The binder covers a patch of short helices and connecting loops, rich in acidic side chains with hydrophobic ones among them, on a contact-dependent growth inhibition system immunity protein from Nocardioides. The target sequence may be just one domain of that protein.

Target: MPTLSEFVAGFLHQDWPDDFATVDDVAREYLALEPHKASTLARDVRTLLDGDHSEDDLRRILEGLGSQYWPPGDGITHREYLQGLLRIAETGGPASRE

Starting design, an 87-residue minibinder: MLEVKLLKAKRKGDRLIFYTRVKGLLVRFSINLKTGSIEKPHATNRKYQELLRSVASKYKEKKKQFKNEEEMEKVALEIMEEFAKLL

Folding the sequences together gives this model.
């Protein structure tokens, strides 16, 4: 999962809230800066979601990749976070919200 | 030189936050405008964290205030070029 690893280690570091307003903005900015990574990010996230993983498995995997984001703090599960991340990666970049 | 790219610079209070790509690595750090110190370095690989800190220590004597954003970006690129030499 090289693209997911790069994303969480590089952008979801301990200080990500200083840099971004929401966790979704982190993903959107990553893909705005590196649009060619969208398909491989989606592939890596799908691989994780399609695996036989419990919530605790997903937590351990994401922490092992270097993520410092805690989805329950936003009232969502690790699986719910990954599902949202997949949607962002499949749309290929920043969302226009009018 | 082509191996160092400033992806994003963002000011937040007394800090200027940089996201860069250095020889394929994503590197984030901030500069504290009051002290000139490099803070909160993050790289995608732990061994490069210590190397980044070593490079950053060379810039401890920066001015307490930068004149403008262009000056801050020049310093950020200098730090990243020095980092690239050690990779």
């Amino acid at each position: 999962m090289p693209t997911l690893s790069e994303f969480v280690a590089g952008f979801l570091h301990q200080d990500w809230p200083d840099d971004f307003a929401t966790v979704d903005d982190v993903a959107r900015e990553y893909l705005a800066l590196e649009p060619h990574k969208a398909s491989t990010l989606a592939r890596d996230v799908r691989t994780l979601l399609d695996g036989d993983h419990s919530e605790d498995d997903l937590r351990r995997i994401l922490e092992g990749l270097g993520s410092q984001y805690w989805p329950p703090g936003d009232g969502i599960t690790h699986r719910e976070y990954l599902q949202g991340l997949l949607r962002i990666a499949e749309t290929g970049g920043p969302a226009s919200r009018e | 030189m082509l191996e160092v790219k400033l992806l994003k610079a963002k000011r937040k209070g007394d800090r200027l936050i940089f996201y860069t790509r250095v020889k394929g690595l994503l590197v984030r750090f901030s500069i504290n405008l009051k002290t000139g110190s490099i803070e909160k370095p993050h790289a995608t690989n732990r061994k490069y964290q210590e190397l980044l800190r070593s490079v950053a220590s060379k810039y401890k004597e920066k001015k307490k205030q930068f004149k403008n954003e262009e000056e801050m970006e020049k310093v950020a690129l200098e730090i990243m070029e020095e980092f690239a030499k050690l990779l």

Nothing here was measured: all structures and binding outcomes are computed. Every mutation is in the binder, and target residues are identified as such.

What does K40N/H42L/A43W do to the starting design? In this loop, K40 forms salt bridges with target D15 and D18, H42 rests on target H13 and hydrogen-bonds to D15, and A43 grazes target A9.

Prediction: The mutant ranks far worse, with no reliable placement on the target. Lost charge, lost hydrogen bonding and tryptophan's bulk could each contribute. The starting design stays.

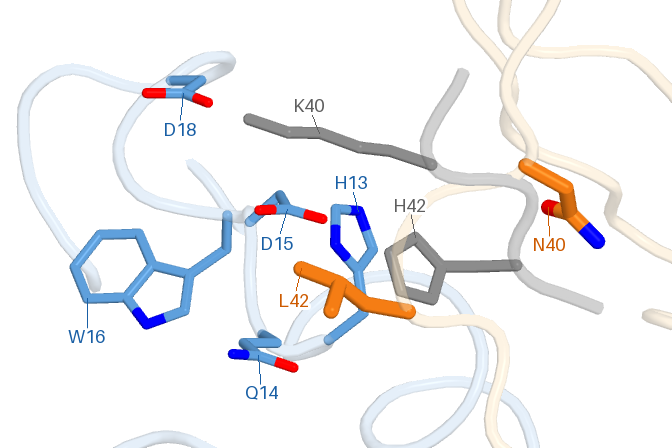
H42L and K40N overlaid on the earlier pose near target H13, D15 and D18, with old side chains gray, new ones orange and target residues blue. These views use one predicted model apiece and draw its polar contacts as dashes; only those that persist from model to model count as bonds in the text.

How does L7V/H42L/K64E fare? L7, on the first strand, packs against target L33, H42 meets target H13 and D15, and helical K64 has no lasting contact.

Prediction: Computed binding goes down, and the mutant is dropped. Its pose is uncertain, but valine has less reach than leucine, and leucine cannot supply histidine's hydrogen bond.

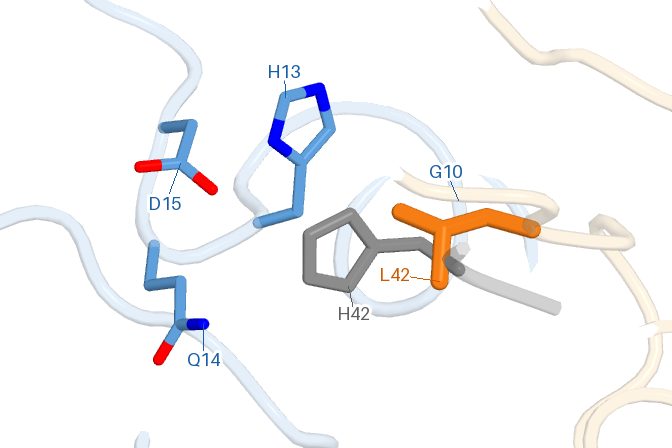
H42L beside target H13 and D15.

What about L7E/R28S/Y48K? L7 touches target L33, while R28, on the third strand, lies against target H13 and pairs with D19. Helical Y48 has no regular partner.

Prediction: The calculation strongly disfavors this set and finds no dependable pose. Adding an acid and removing an arginine probably suits an acidic surface poorly. The starting design remains best.

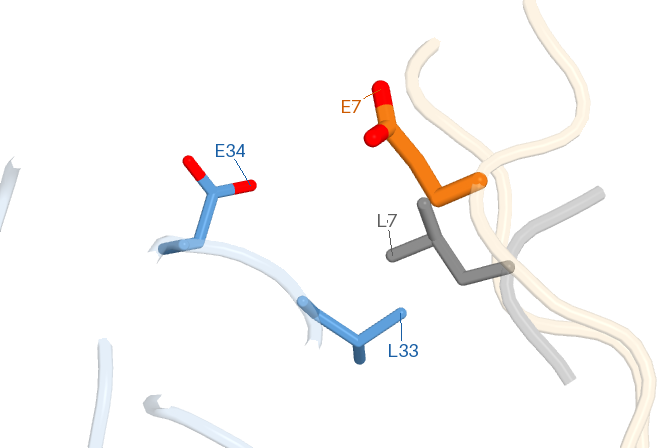
L7E near target L33 and E34.

Does N68T matter? N68 sits in a loop, without steady target contact.

Prediction: The ranking hardly moves, and the mutation is not kept. Threonine also stays clear of the target.

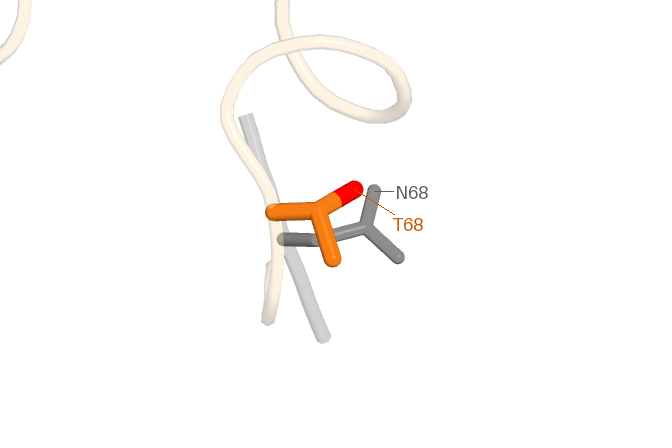
N68T, with no target residue near enough to draw.

What follows from A43V/A56V/K63F? Loop residue A43 brushes target A9, while A56 and K63, in the first helix, make no consistent contact.

Prediction: The modelled interface improves greatly, making this the best design so far. V43 lightly touches target A9 and G10, while V56 and F63 remain off the interface. Binder Y19 gives up its packing on target D19 and F20 and its hydrogen bond to H13, and now leans on L33. Binder L26 reaches target E34, and H42 gains a hydrogen bond to target H13. The binder may be seated better, though no single mutation can be credited.

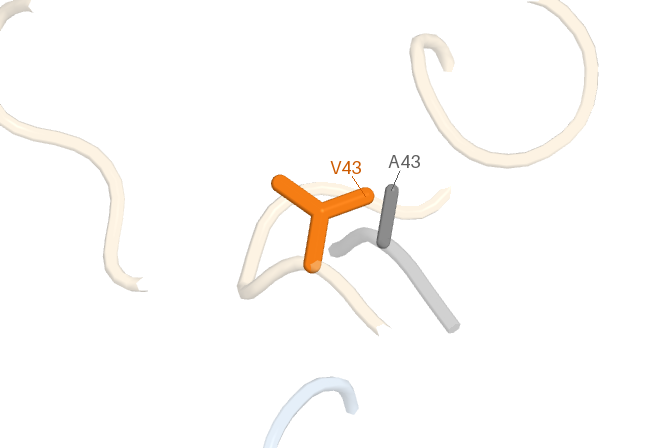
A43V, with no target residue within drawing range.

Can lysine stand in for arginine in R21K? On the second strand, R21 makes a salt bridge with target E34 and a hydrogen bond to the L33 backbone.

Prediction: Computed binding is about level, so R21 stays. Lysine keeps the salt bridge and packs on target E34 but loses the backbone bond, while binder R15 gains one to target D18. Positive charge may be what matters here.

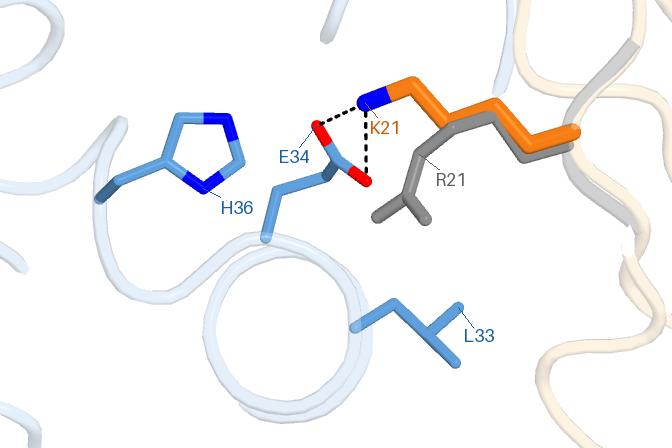
R21K with target L33, E34 and H36.

What is the effect of T20I? T20 lies on the second strand and has no stable target contact.

Prediction: The mutant ranks better and is carried forward. I20 is also off the interface, but binder K12 gains a hydrogen bond to the target D19 backbone, while L26 leaves target Y30. Isoleucine suits strands and may help indirectly by firming up the sheet.

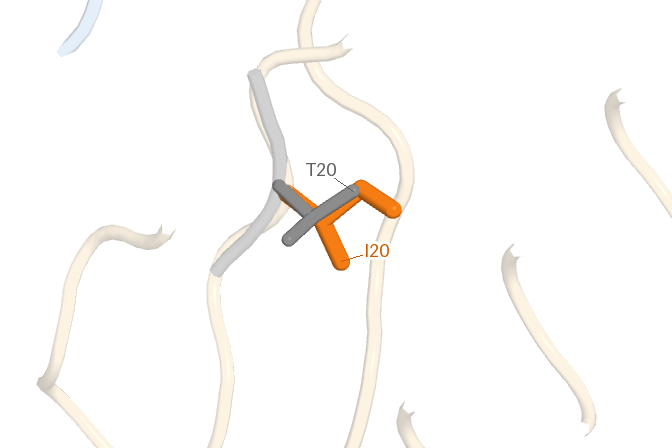
T20I, with no target residue close enough to show.

How is V43H received? V43 only skims target A9 and G10.

Prediction: The modelled interface deteriorates sharply and no trustworthy pose emerges, so valine stays. This mutation comes alone, suggesting that a larger, polar ring fits badly so close to the target helix.

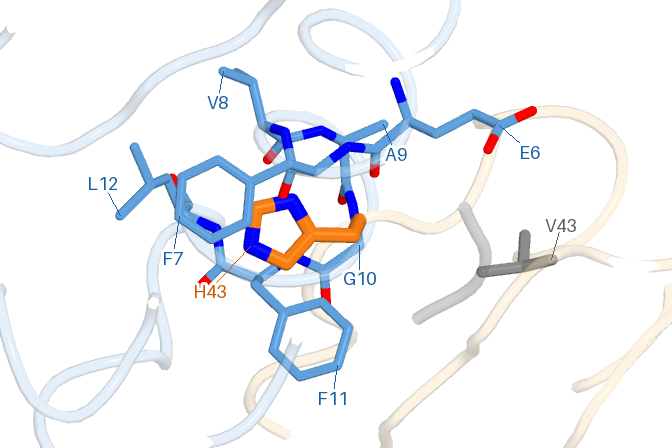
V43H overlaid on the earlier pose near target A9, G10 and F11.

Does S37E change anything? S37, on the fourth strand, does not regularly meet the target.

Prediction: The calculation is essentially indifferent, and serine is retained. Binder R15 picks up a salt bridge with target D19, but the glutamate finds no partner, which may be why its charge is tolerated.

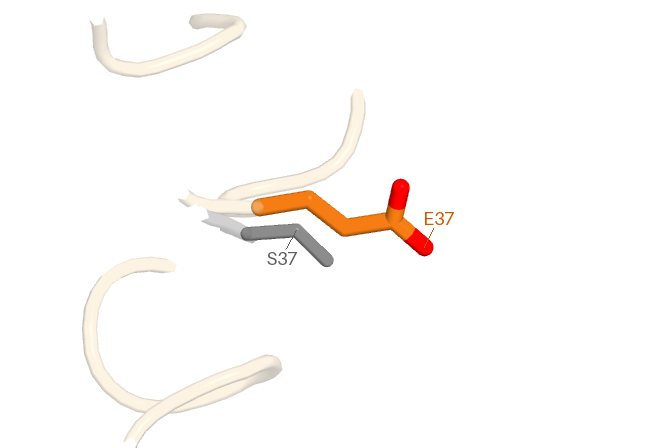
S37E, with no target residue in drawing range.

Where does K12Q/Y19P/R28Y lead? On the sheet, K12 hydrogen-bonds to the backbone of target D18 and D19. Y19 packs against target F11 and L33 and hydrogen-bonds to D19, which also pairs with binder R28.

Prediction: These mutations are predicted to diminish binding greatly and are discarded. The placement is unreliable. Positive charge is lost near the aspartates, and proline probably disrupts the strand as well as removing aromatic packing.

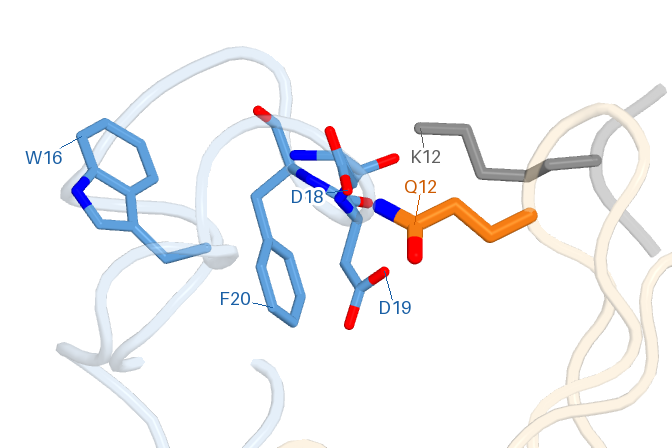
K12Q overlaid on the earlier pose beside target D18 and D19.

What does A9S bring? Binder A9, on the first strand, lacks a steady target partner.

Prediction: The mutant ranks much the same, and alanine stays. The added hydroxyl makes no lasting target contact.

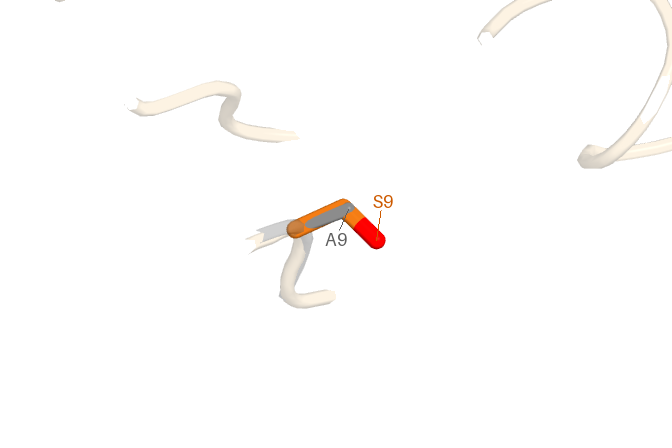
A9S, with no target residue near enough to appear.

And F29V? F29 belongs to the third strand and has no sustained contact with the target.

Prediction: Computed binding goes up, giving a new best design so far. V29 stays off the interface, while binder K12 now packs against target D19. A smaller, strand-friendly residue may let the sheet settle differently, but the contacts do not establish the cause.

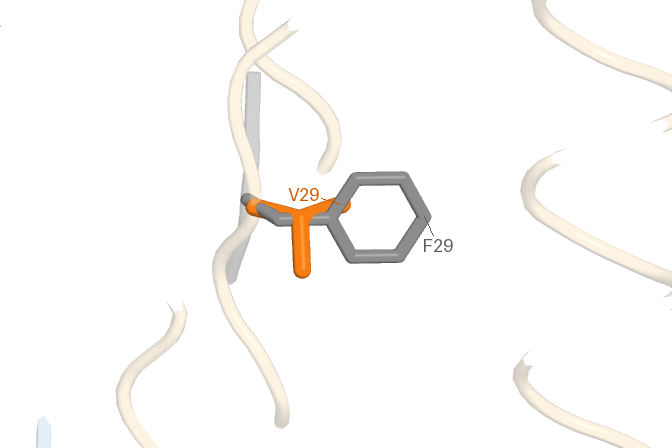
F29V, with no target residue close enough to draw.

How does L7I/K10E/K40Q compare? L7 rests on target L33, K10 on the same strand hydrogen-bonds to the target D19 backbone, and loop residue K40 pairs with target D15 and D18.

Prediction: It ranks far worse and is set aside, with no clear binding pose. Reversing one lysine's charge and neutralizing another probably undermines attraction to the acidic patch. Isoleucine's share is unknown.

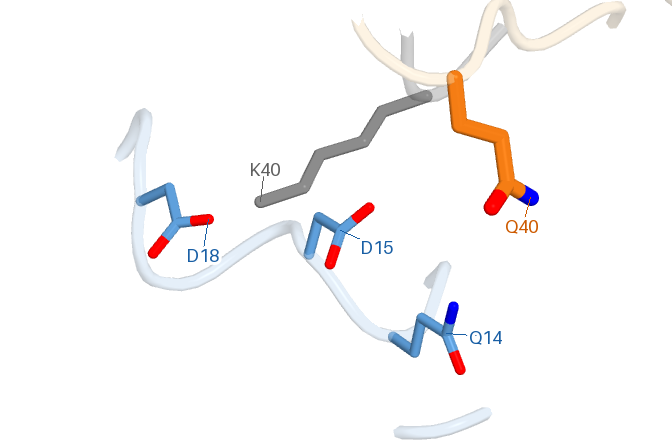
K40Q near target D15 and D18.

What comes of I17L/L26Y/R46Q? On the sheet, I17 touches target D19, and L26 touches target F11, L33 and E34. R46, in the first helix, packs on target A9 and L65 and hydrogen-bonds to the G64 and L65 backbone.

Prediction: The calculation disfavors the mutant, which is not kept. L17 still meets target D19, Y26 exchanges target L33 for Y30, and Q46 loses hold of the target. Binder Y19 moves from target L33 toward H13 and D19, R15 pairs with target D19, and H42 loses its hydrogen bonds. Both the missing arginine and the larger ring may be responsible.

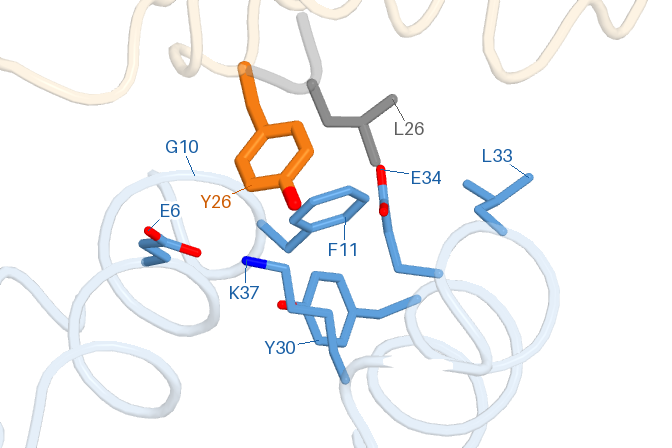
L26Y among target F11, Y30, L33 and E34.

What happens with R15M/L26F/R46H? R15, on the second strand, packs against target D18. L26 meets target F11, L33 and E34, and R46 holds target A9, G64 and L65.

Prediction: Computed binding falls steeply, so the best design so far stands. M15 still touches target D18, F26 trades target L33 for E6 and Y30, and H46 has no steady contact. Binder Y19 again leaves target L33, for H13, D19 and F20, and K12 lets go of target D19. Histidine probably lacks arginine's reach, and a ring at 26 may displace the sheet.

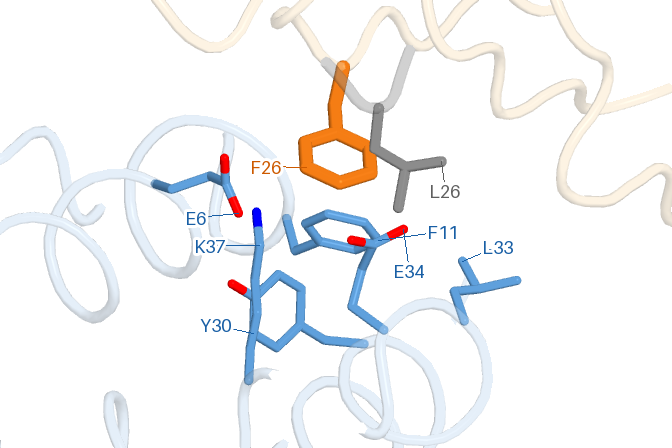
L26F among target E6, F11, Y30, L33 and E34.

What does H42L/V43P/T44R do to the loop? H42 hydrogen-bonds to target H13 and D15, V43 grazes target A9 and G10, and T44 packs on target E6 and F11.

Prediction: The modelled interface deteriorates badly, leaving no credible pose, and the mutant is rejected. Leucine removes hydrogen bonding, proline constrains the backbone, and arginine may crowd the site, but their effects cannot be separated.

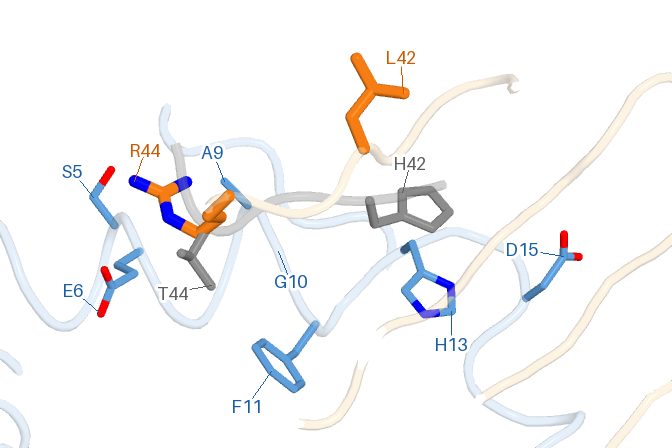
T44R and H42L near target E6, F11, H13 and D15.

The best design overall carries T20I/F29V/A43V/A56V/K63F. It ranks far better than the start, and its predicted interface is confident.

Final design: MLEVKLLKAKRKGDRLIFYIRVKGLLVRVSINLKTGSIEKPHVTNRKYQELLRSVVSKYKEKFKQFKNEEEMEKVALEIMEEFAKLL

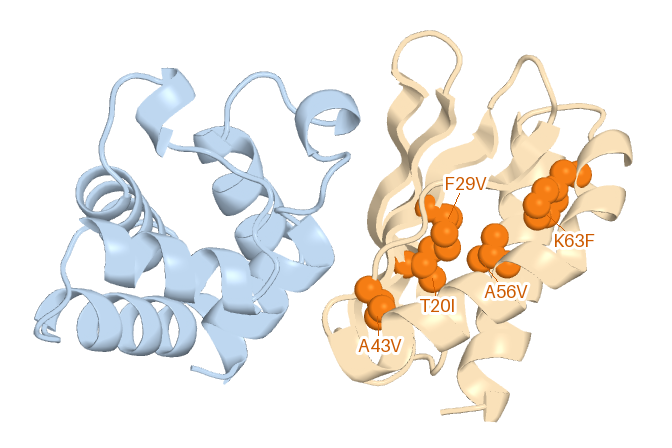
The final complex, with the target pale blue, the binder pale orange and side chains that differ from the start as orange spheres.

The predictions favor a binder that meets this target's acids with basic side chains: K10, K12, R15, R28 and K40 around target D15, D18 and D19, K8 at target E29, and arginine or lysine at 21 for target E34. Binder L7, Y19 and L26 cover the hydrophobic patch of target F11 and L33, and I17 rests on target D19. Binder H42 supplies hydrogen bonds to target H13 and D15, compact T44 fits against target E6 and F11, and long R46 reaches the backbone of target G64 and L65. Valine suits binder position 43, while branched hydrophobic residues at 20 and 29 are favored without steadily touching the target.

The calculations argue against histidine at 43. They also disfavor mutants that remove positive charge near the aspartates, replace L7, H42 or R46, put aromatic rings at 26, or bring proline to 19 or 43, although those warnings rest on combined mutations and are less certain for any one position.